A binder at this site must satisfy the exposed backbone of a β-strand while accommodating a mix of nonpolar and charged side chains on the strand and its neighboring helices. The target is the lactose phosphotransferase system repressor from Bacillota, and the binder is a nanobody. All structures here are predicted, and each substitution's effect is inferred from the computed interface rather than measured.

Target sequence: MSKSLTADRRNRIAQILMKEGSIKVGNLSERFGVSTETIRKDIIYLEEEGIATKSHGGAIAKSDFVERPLNVKESEHADAKAAIATAAIRLIQPGAAVILDTGSTTGAIARQLLLKEGLTIFTNSVTIAAMLAESDNAVYLFGGLVRSSSKAAVGDWATGALAAVHADIAFLGSDGFKGLAGPSTLSYEEAEFKKKVIAASTATYTVCDSSKCQSAGLFAYAGWKDVTGLIIDQNIQESAAEDISRETKLILAKN

Starting nanobody: EVQLVESGGGVVQPGGSLRLSCAASGFTSSKQYMYWYRQAAGIERELIASIFSPDNIKYVDSVKGRFTISRDNSENTMYLQMNSLRAEDTGLYYCAAQEVIDDPDGTIITPLYWGQGTLVTVSS

In silico complex, binder last:
């Protein structure tokens, strides 16, 4: 049986809204080849899910769901990301095969891996691959469509290549998990890549700073039980730490 | 390897009491959270009580005032004293634990270790 066309359309509308910040009913009606009434029902659904706010002739993204560029994220919470990176590298055995996805926290891990040697590193991040190309480690870059905001390669080329890979350990970023049963991201294509990384890896850790307790992405890529653990700075709220630690390993990195 | 073995379950009339025990072995850390969960038929397992220290004990509202969690560190045994039992307390009771490992660079909290469960039946 085919997938619901309504669910697919709603996911695509949500992606457009997050990337562009706003949408117009008329433009979406033309783009998707459906009536304006159908698009209005989709906007009502997105508003009920807390993703959009209706406005004249369309909708705007709630500010919590607008994706910020990687270079902006790199300057935010830098001390926490460095501490998380220090805890993460202690989990990497000599000679390991490691997957790093794209993100400012995984970028902090990559920066510390410049001081290591003898690893095999796989990434879909243009920036991480460029950084580590001069290191004493083997570096494989998955190809694909590069997203301008994150510099992540996504799509079938990336996920197809990943099917031939087995890693000892993987580190995956997150855009947040407030109110969710696991980590999430703002990009559908990055969430799909992260799911495949989990399947390709013996151990998988979500890595993010504690501000992610207060935000959520649109697309969950795992439940907490589906990952080996979460590495986060010690400023995580106690109630969130308690809830998460009962589902997965929790590593609280110290500054 | 951490092992948790529950005992003390049985059949009791409404208003009665039971004391459950959880014998723990194999902890590698000096600090642990320990928990009681219960599972009634057709319902997901629910947390009912937790203990980290004598000063850090928590209960869900449905058992507060009727159940008392305690721990004997010298015997590595946790207890659940259940008083004023009701029919809705019937279920499989699980002991669970997790280790807390401190070092200078951070703190590791392990996933839950589980016992096999002990059955409590409250019926007239």
């Amino acid at each position: 049986m085919s997938k619901s066309l309504t669910a697919d359309r709603r996911n695509r509308i949500a992606q457009i809204l997050m990337k562009e910040g706003s949408i117009k009913v008329g433009n979406l009606s033309e783009r998707f080849g459906v009536s304006t009434e159908t698009i209005r029902k989709d906007i009502i659904y997105l508003e009920e899910e807390g993703i959009a706010t209706k406005s004249h002739g369309g909708a705007i993204a709630k500010s919590d769901f607008v994706e910020r560029p990687l270079n902006v994220k790199e300057s935010e919470h830098a001390d926490a990301k460095a501490a998380i990176a220090t805890a993460a590298i202690r989990l990497i055995q000599p000679g390991a095969a490691v997957i790093l996805d794209t993100g400012s926290t995984t970028g902090a891990i990559a920066r510390q891996l410049l001081l290591k040697e003898g690893l095999t590193i796989f990434t879909n991040s243009v920036t991480i691959a460029a950084m580590l190309a001069e290191s004493d480690n083997a570096v494989y870059l998955f190809g694909g469509l590069v997203r301008s905001s994150s510099k992540a390669a996504v799509g079938d080329w990336a996920t197809g290549a990943l099917a031939a890979v087995h890693a000892d350990i993987a580190f995956l970023g997150s855009d947040g998990f407030k109110g969710l049963a696991g980590p999430s991201t703002l990009s559908y294509e990055e969430a799909e890549f992260k799911k495949k990384v989990i399947a390709a890896s013996t151990a998988t850790y979500t890595v993010c700073d504690s501000s992610k307790c207060q935000s959520a992405g649109l697309f969950a890529y795992a439940g907490w039980k589906d990952v080996t653990g979460l590495i986060i700075d010690q400023n995580i709220q106690e109630s969130a730490a308690e809830d998460i630690s009962r589902e997965t390993k929790l590593i609280l990195a110290k500054n | 390897e951490v092992q948790l073995v529950e005992s003390g379950g049985g059949v009791v009339q409404p208003g009665g009491s039971l004391r459950l025990s959880c014998a723990a072995s194999g902890f590698t850390s000096s600090k642990q959270y320990m928990y009681w969960y219960r599972q009634a038929a057709g319902i997901e397992r629910e947390l009912i009580a937790s203990i980290f220290s004598p000063d850090n004990i928590k209960y869900v509202d449905s058992v507060k005032g009727r159940f008392t969690i305690s721990r004997d560190n010298s015997e590595n045994t946790m207890y659940l004293q259940m008083n004023s039992l009701r029919a809705e307390d019937t279920g499989l009771y699980y002991c669970a634990a997790q280790e807390v490992i401190d070092d200078p660079d951070g703190t590791i909290i392990t996933p839950l270790y589980w016992g096999q469960g002990t059955l409590v039946t409250v019926s007239s």

Numbering is sequential along each chain, without an antibody scheme. In the starting design, the first incumbent, CDR3 runs alongside the target strand, with binder D105, T107 and I109 making backbone hydrogen bonds to target K254, L252 and L250, respectively. Each candidate changes one binder residue in the incumbent, the best design so far, and is compared with it.

T107M is disfavored by the calculation. Methionine keeps both the backbone hydrogen bond and the packing that threonine has with target L252, so the contacts do not explain the decline. Threonine stays.

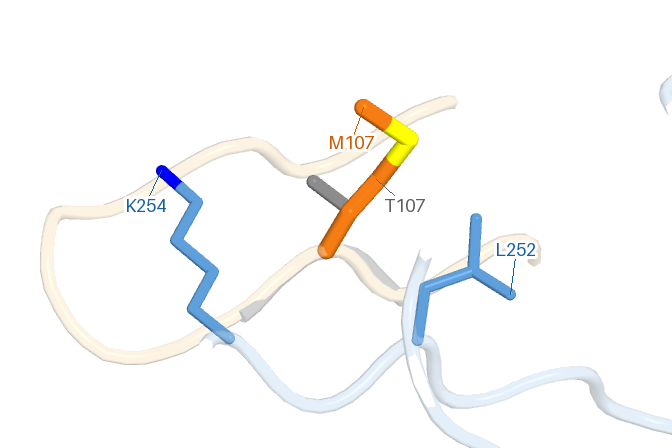
T107M beside target L252 and K254, with the old side chain gray, the new one orange and target residues blue. Each close-up shows one of several predicted models, with close polar atoms joined by dashes; the text counts only contacts that most of the models share.

L112D is also disfavored. Leucine rests against target R246, whereas the aspartate candidate cannot be placed reliably. An acid near arginine might suggest a salt bridge, but nonpolar contact with the long arginine side chain seems to matter more.

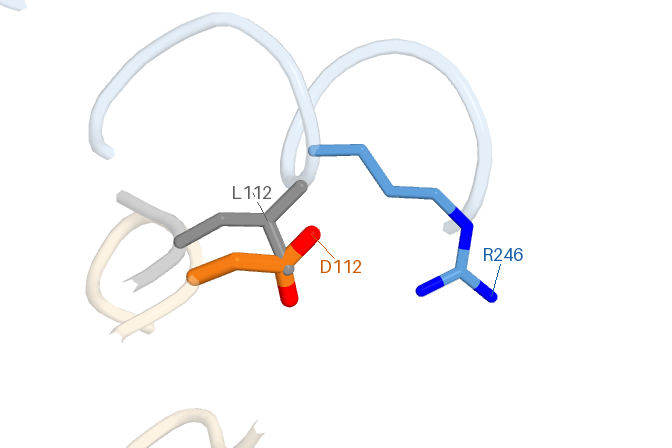
L112D with target R246.

The calculation is indifferent to D105E. Both acids form a salt bridge with target R90 and a backbone hydrogen bond with target K254. The extra methylene is apparently accommodated without benefit, and the incumbent keeps aspartate.

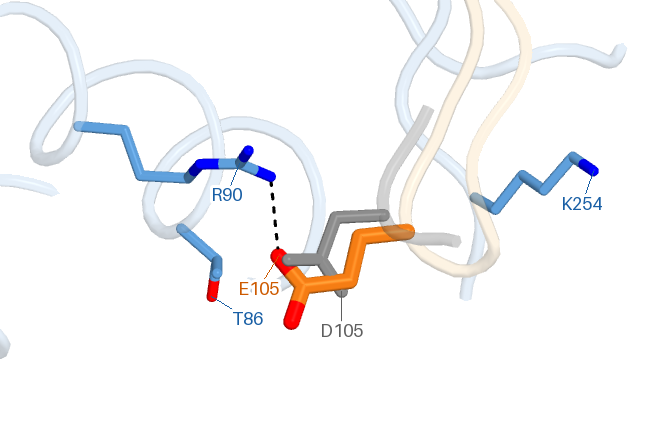
D105E among target T86, R90 and K254.

P111E comes out about level with the incumbent. Proline lies against target T248 and K249, while glutamate only grazes K249. Attraction to that lysine may offset the lost packing, although no salt bridge appears. Proline is retained.

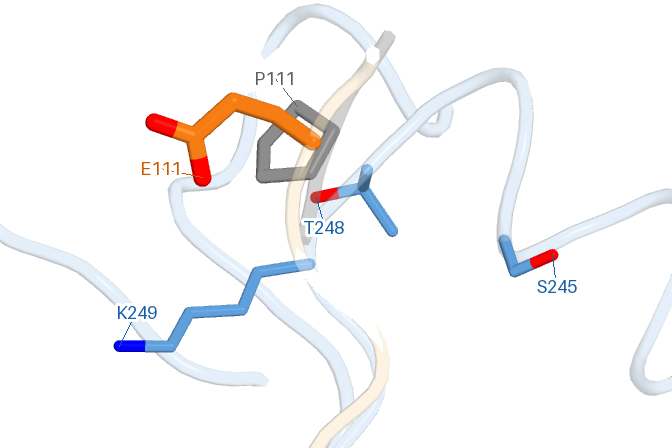
P111E near target S245, T248 and K249.

At the same position, P111T is strongly disfavored. Proline's contacts with target T248 and K249 give way to an uncertain binding geometry. Losing the rigid ring cannot be the whole reason, since glutamate is tolerated; threonine's β-branch may fit poorly here.

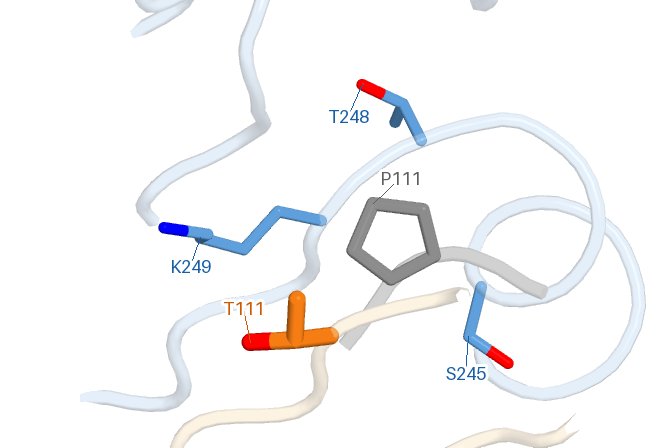
P111T alongside target S245, T248 and K249.

The calculation heavily disfavors I108P. Isoleucine sits against target K249 and I251, and with proline the complex has no dependable arrangement. Proline lacks an amide hydrogen and restricts the backbone, so it probably distorts the strand pairing on either side as well as giving up packing.

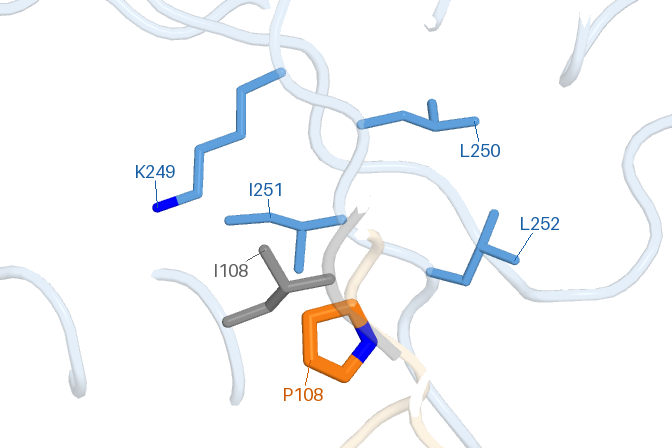
I108P opposite target K249, L250, I251 and L252.

P111L is disfavored by a wide margin. Where proline meets target T248 and K249, leucine yields no trustworthy placement. Nonpolar character alone is evidently insufficient, and the contacts leave open why glutamate fares so much better than leucine or threonine.

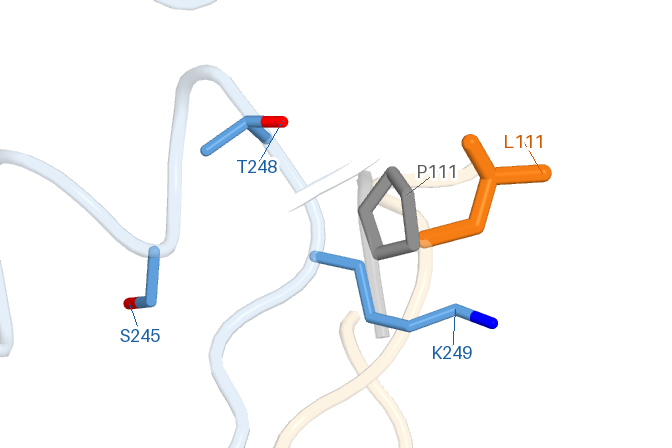
P111L laid onto the incumbent's pose, with target S245, T248 and K249.

Q98I, too, is strongly disfavored. Glutamine donates a hydrogen bond to the backbone of target S245, near the end of a helix, and the isoleucine candidate has no well-defined docking. A hydrocarbon side chain cannot supply that bond, which may be an important anchor.

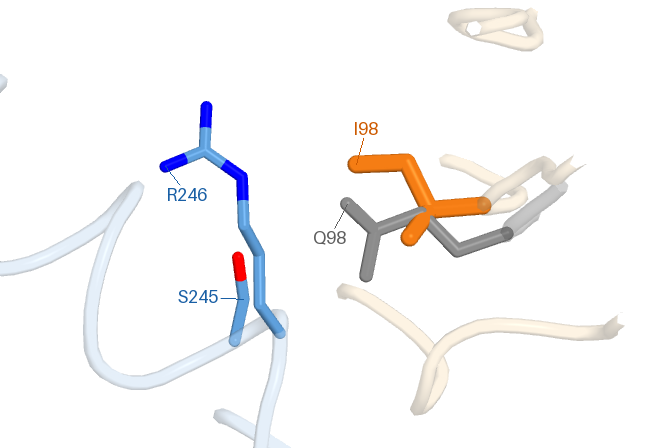
Q98I next to target S245 and R246.

With I109V, the calculation disfavors the candidate. Valine preserves the contacts with target S245 and L250, including the backbone hydrogen bond to L250. Being one carbon smaller, it may fill the space less completely, though the contacts show no difference.

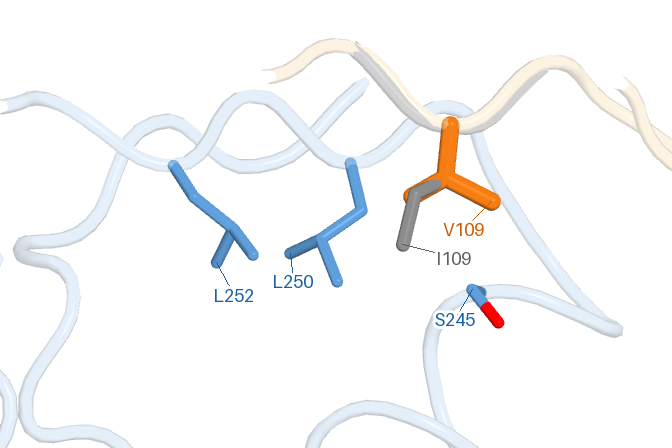
I109V with target S245, L250 and L252.

T107W is disfavored as well. Tryptophan keeps threonine's interactions with target L252 and also reaches K254. Elsewhere, binder Q98 gains a hydrogen bond to target S245, binder D102 a salt bridge to target K254, and binder D105 a contact with target T86. These additions do not explain the decline, and show that more contacts need not mean a better design. The starting sequence remains the incumbent.

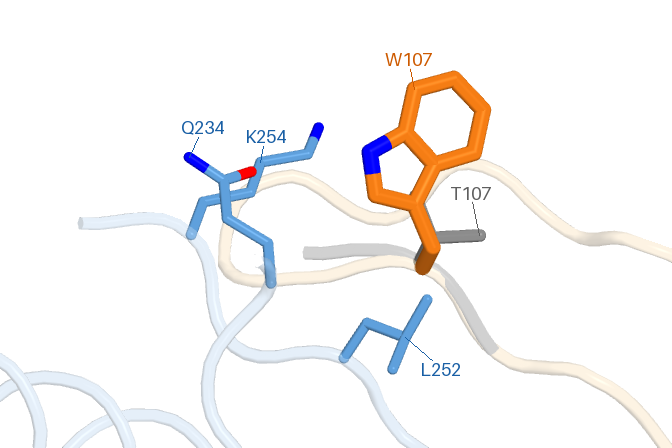
T107W among target Q234, L252 and K254.

G106V is strongly favored by the calculation. Glycine only brushes target L252 and K254, whereas valine settles against target A87 and I251, a nonpolar patch spanning helix and strand. Binder D102 gains a salt bridge to target K254, while binder D105 loses its bridge to target R90. Covering the patch is the likely benefit, perhaps helped by valine's preference for an extended backbone. This candidate becomes the incumbent.

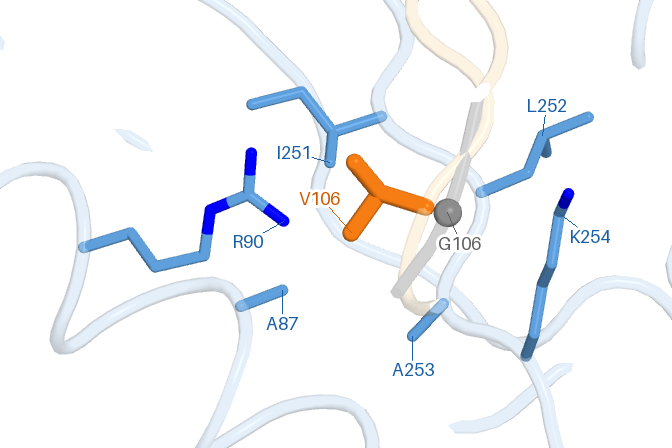
G106V with target A87, R90 and I251 through K254.

In CDR2, F52K is favored over that incumbent. Phenylalanine has no consistent contact with the target, but lysine lies along target E242 and forms salt bridges with both E238 and E242. These acids sit one helical turn apart, which plausibly suits a flexible cation between them. The incumbent now carries F52K+G106V.

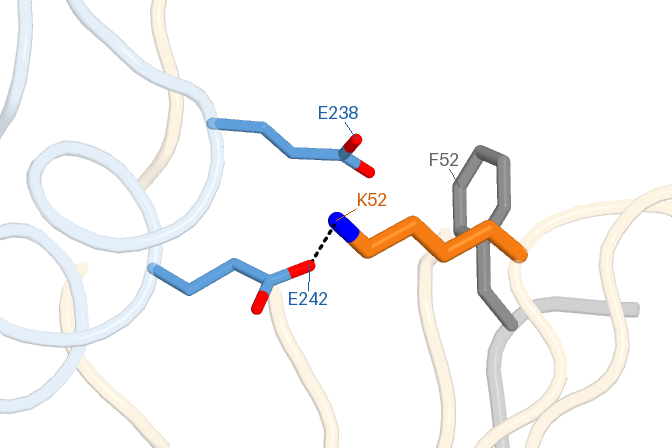
F52K facing target E238 and E242.

K52H is neither favored nor disfavored. Histidine gives up both salt bridges and makes only glancing contact with target E242, but binder K58 picks up a bridge to that glutamate. The nearby lysine may therefore compensate. K52 is carried forward.

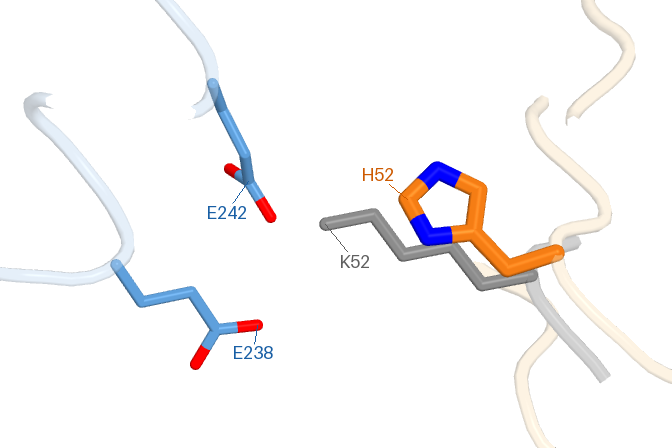
K52H beside target E238 and E242.

The calculation disfavors I109W. Tryptophan retains isoleucine's interactions with target S245 and L250 and extends to A241 and E242, but binder Q98 loses its hydrogen bond to the target S245 backbone. The large ring may shift the fit against the helix enough to disturb that bond.

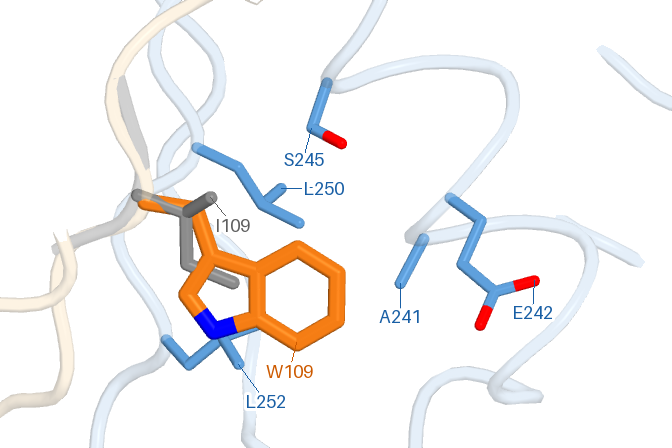
I109W among target A241, E242, S245, L250 and L252.

I109E is likewise disfavored. Glutamate keeps the backbone bond and packing with target L250 but loses contact with S245, and binder Q98 again loses its bond to that serine's backbone. With smaller, larger and charged replacements all disfavored, isoleucine's size and nonpolar shape appear well matched to this spot.

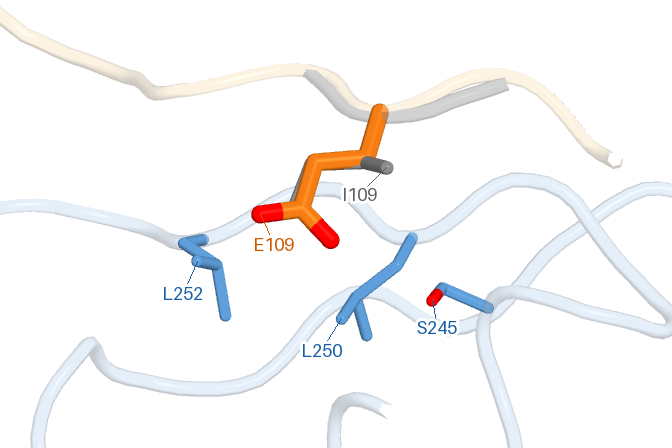
I109E near target S245, L250 and L252.

Q98V is sharply disfavored. In the incumbent, glutamine hydrogen-bonds to both the backbone and the side chain of target S245, while valine makes no lasting target contact. Together with Q98I, this suggests a need for glutamine's reach and polar amide, although both replacements also introduce a β-branch.

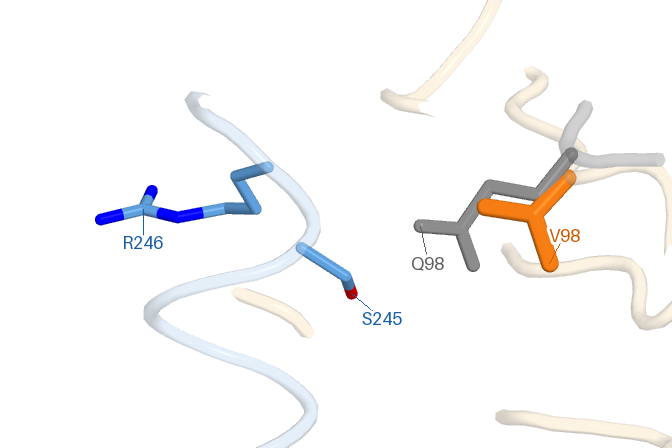
Q98V with target S245 and R246.

T107L leaves the calculated outcome essentially unchanged. Leucine reproduces threonine's backbone hydrogen bond and packing with target L252, and the incumbent stands. The contacts do not reveal why leucine is tolerated when methionine and tryptophan are not, and those two belong to an earlier background.

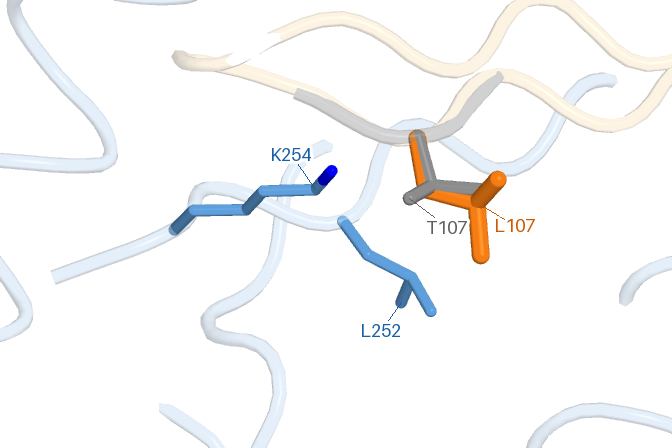
T107L beside target L252 and K254.

The best design overall is F52K+G106V, which the calculation strongly favors over the start and whose interface is predicted with confidence.

Final nanobody: EVQLVESGGGVVQPGGSLRLSCAASGFTSSKQYMYWYRQAAGIERELIASIKSPDNIKYVDSVKGRFTISRDNSENTMYLQMNSLRAEDTGLYYCAAQEVIDDPDVTIITPLYWGQGTLVTVSS

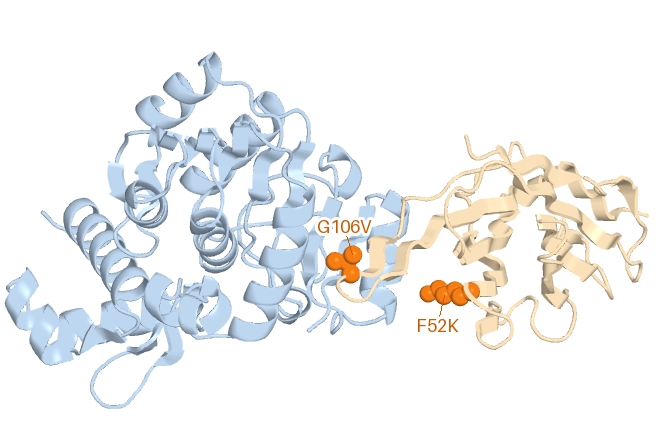
The whole final complex, with the target pale blue, the binder pale orange and the F52K and G106V side chains as orange spheres.

For this target, the predictions favor a CDR3 that pairs its backbone with target L250, L252 and K254 and covers the adjacent surface with well-fitted nonpolar side chains. On the binder, that means valine at 106 for target A87 and I251, isoleucine at 108 for target K249 and I251, isoleucine at 109 for target S245 and L250, and leucine at 112 for target R246. They also favor glutamine at binder 98 to hydrogen-bond with target S245, and positive charge in CDR2 facing target E238 and E242, with histidine acceptable at 52 alongside K58. Binder D102 and D103 meet target K254 and R90 in the model, though no substitution tests them.

The predictions tolerate glutamate at binder 105 or 111 and leucine at 107, without gain. They argue against proline at 108, isoleucine or valine at 98, threonine or leucine in place of P111, methionine or tryptophan at 107, a smaller, bulkier or acidic residue at 109, and aspartate at 112.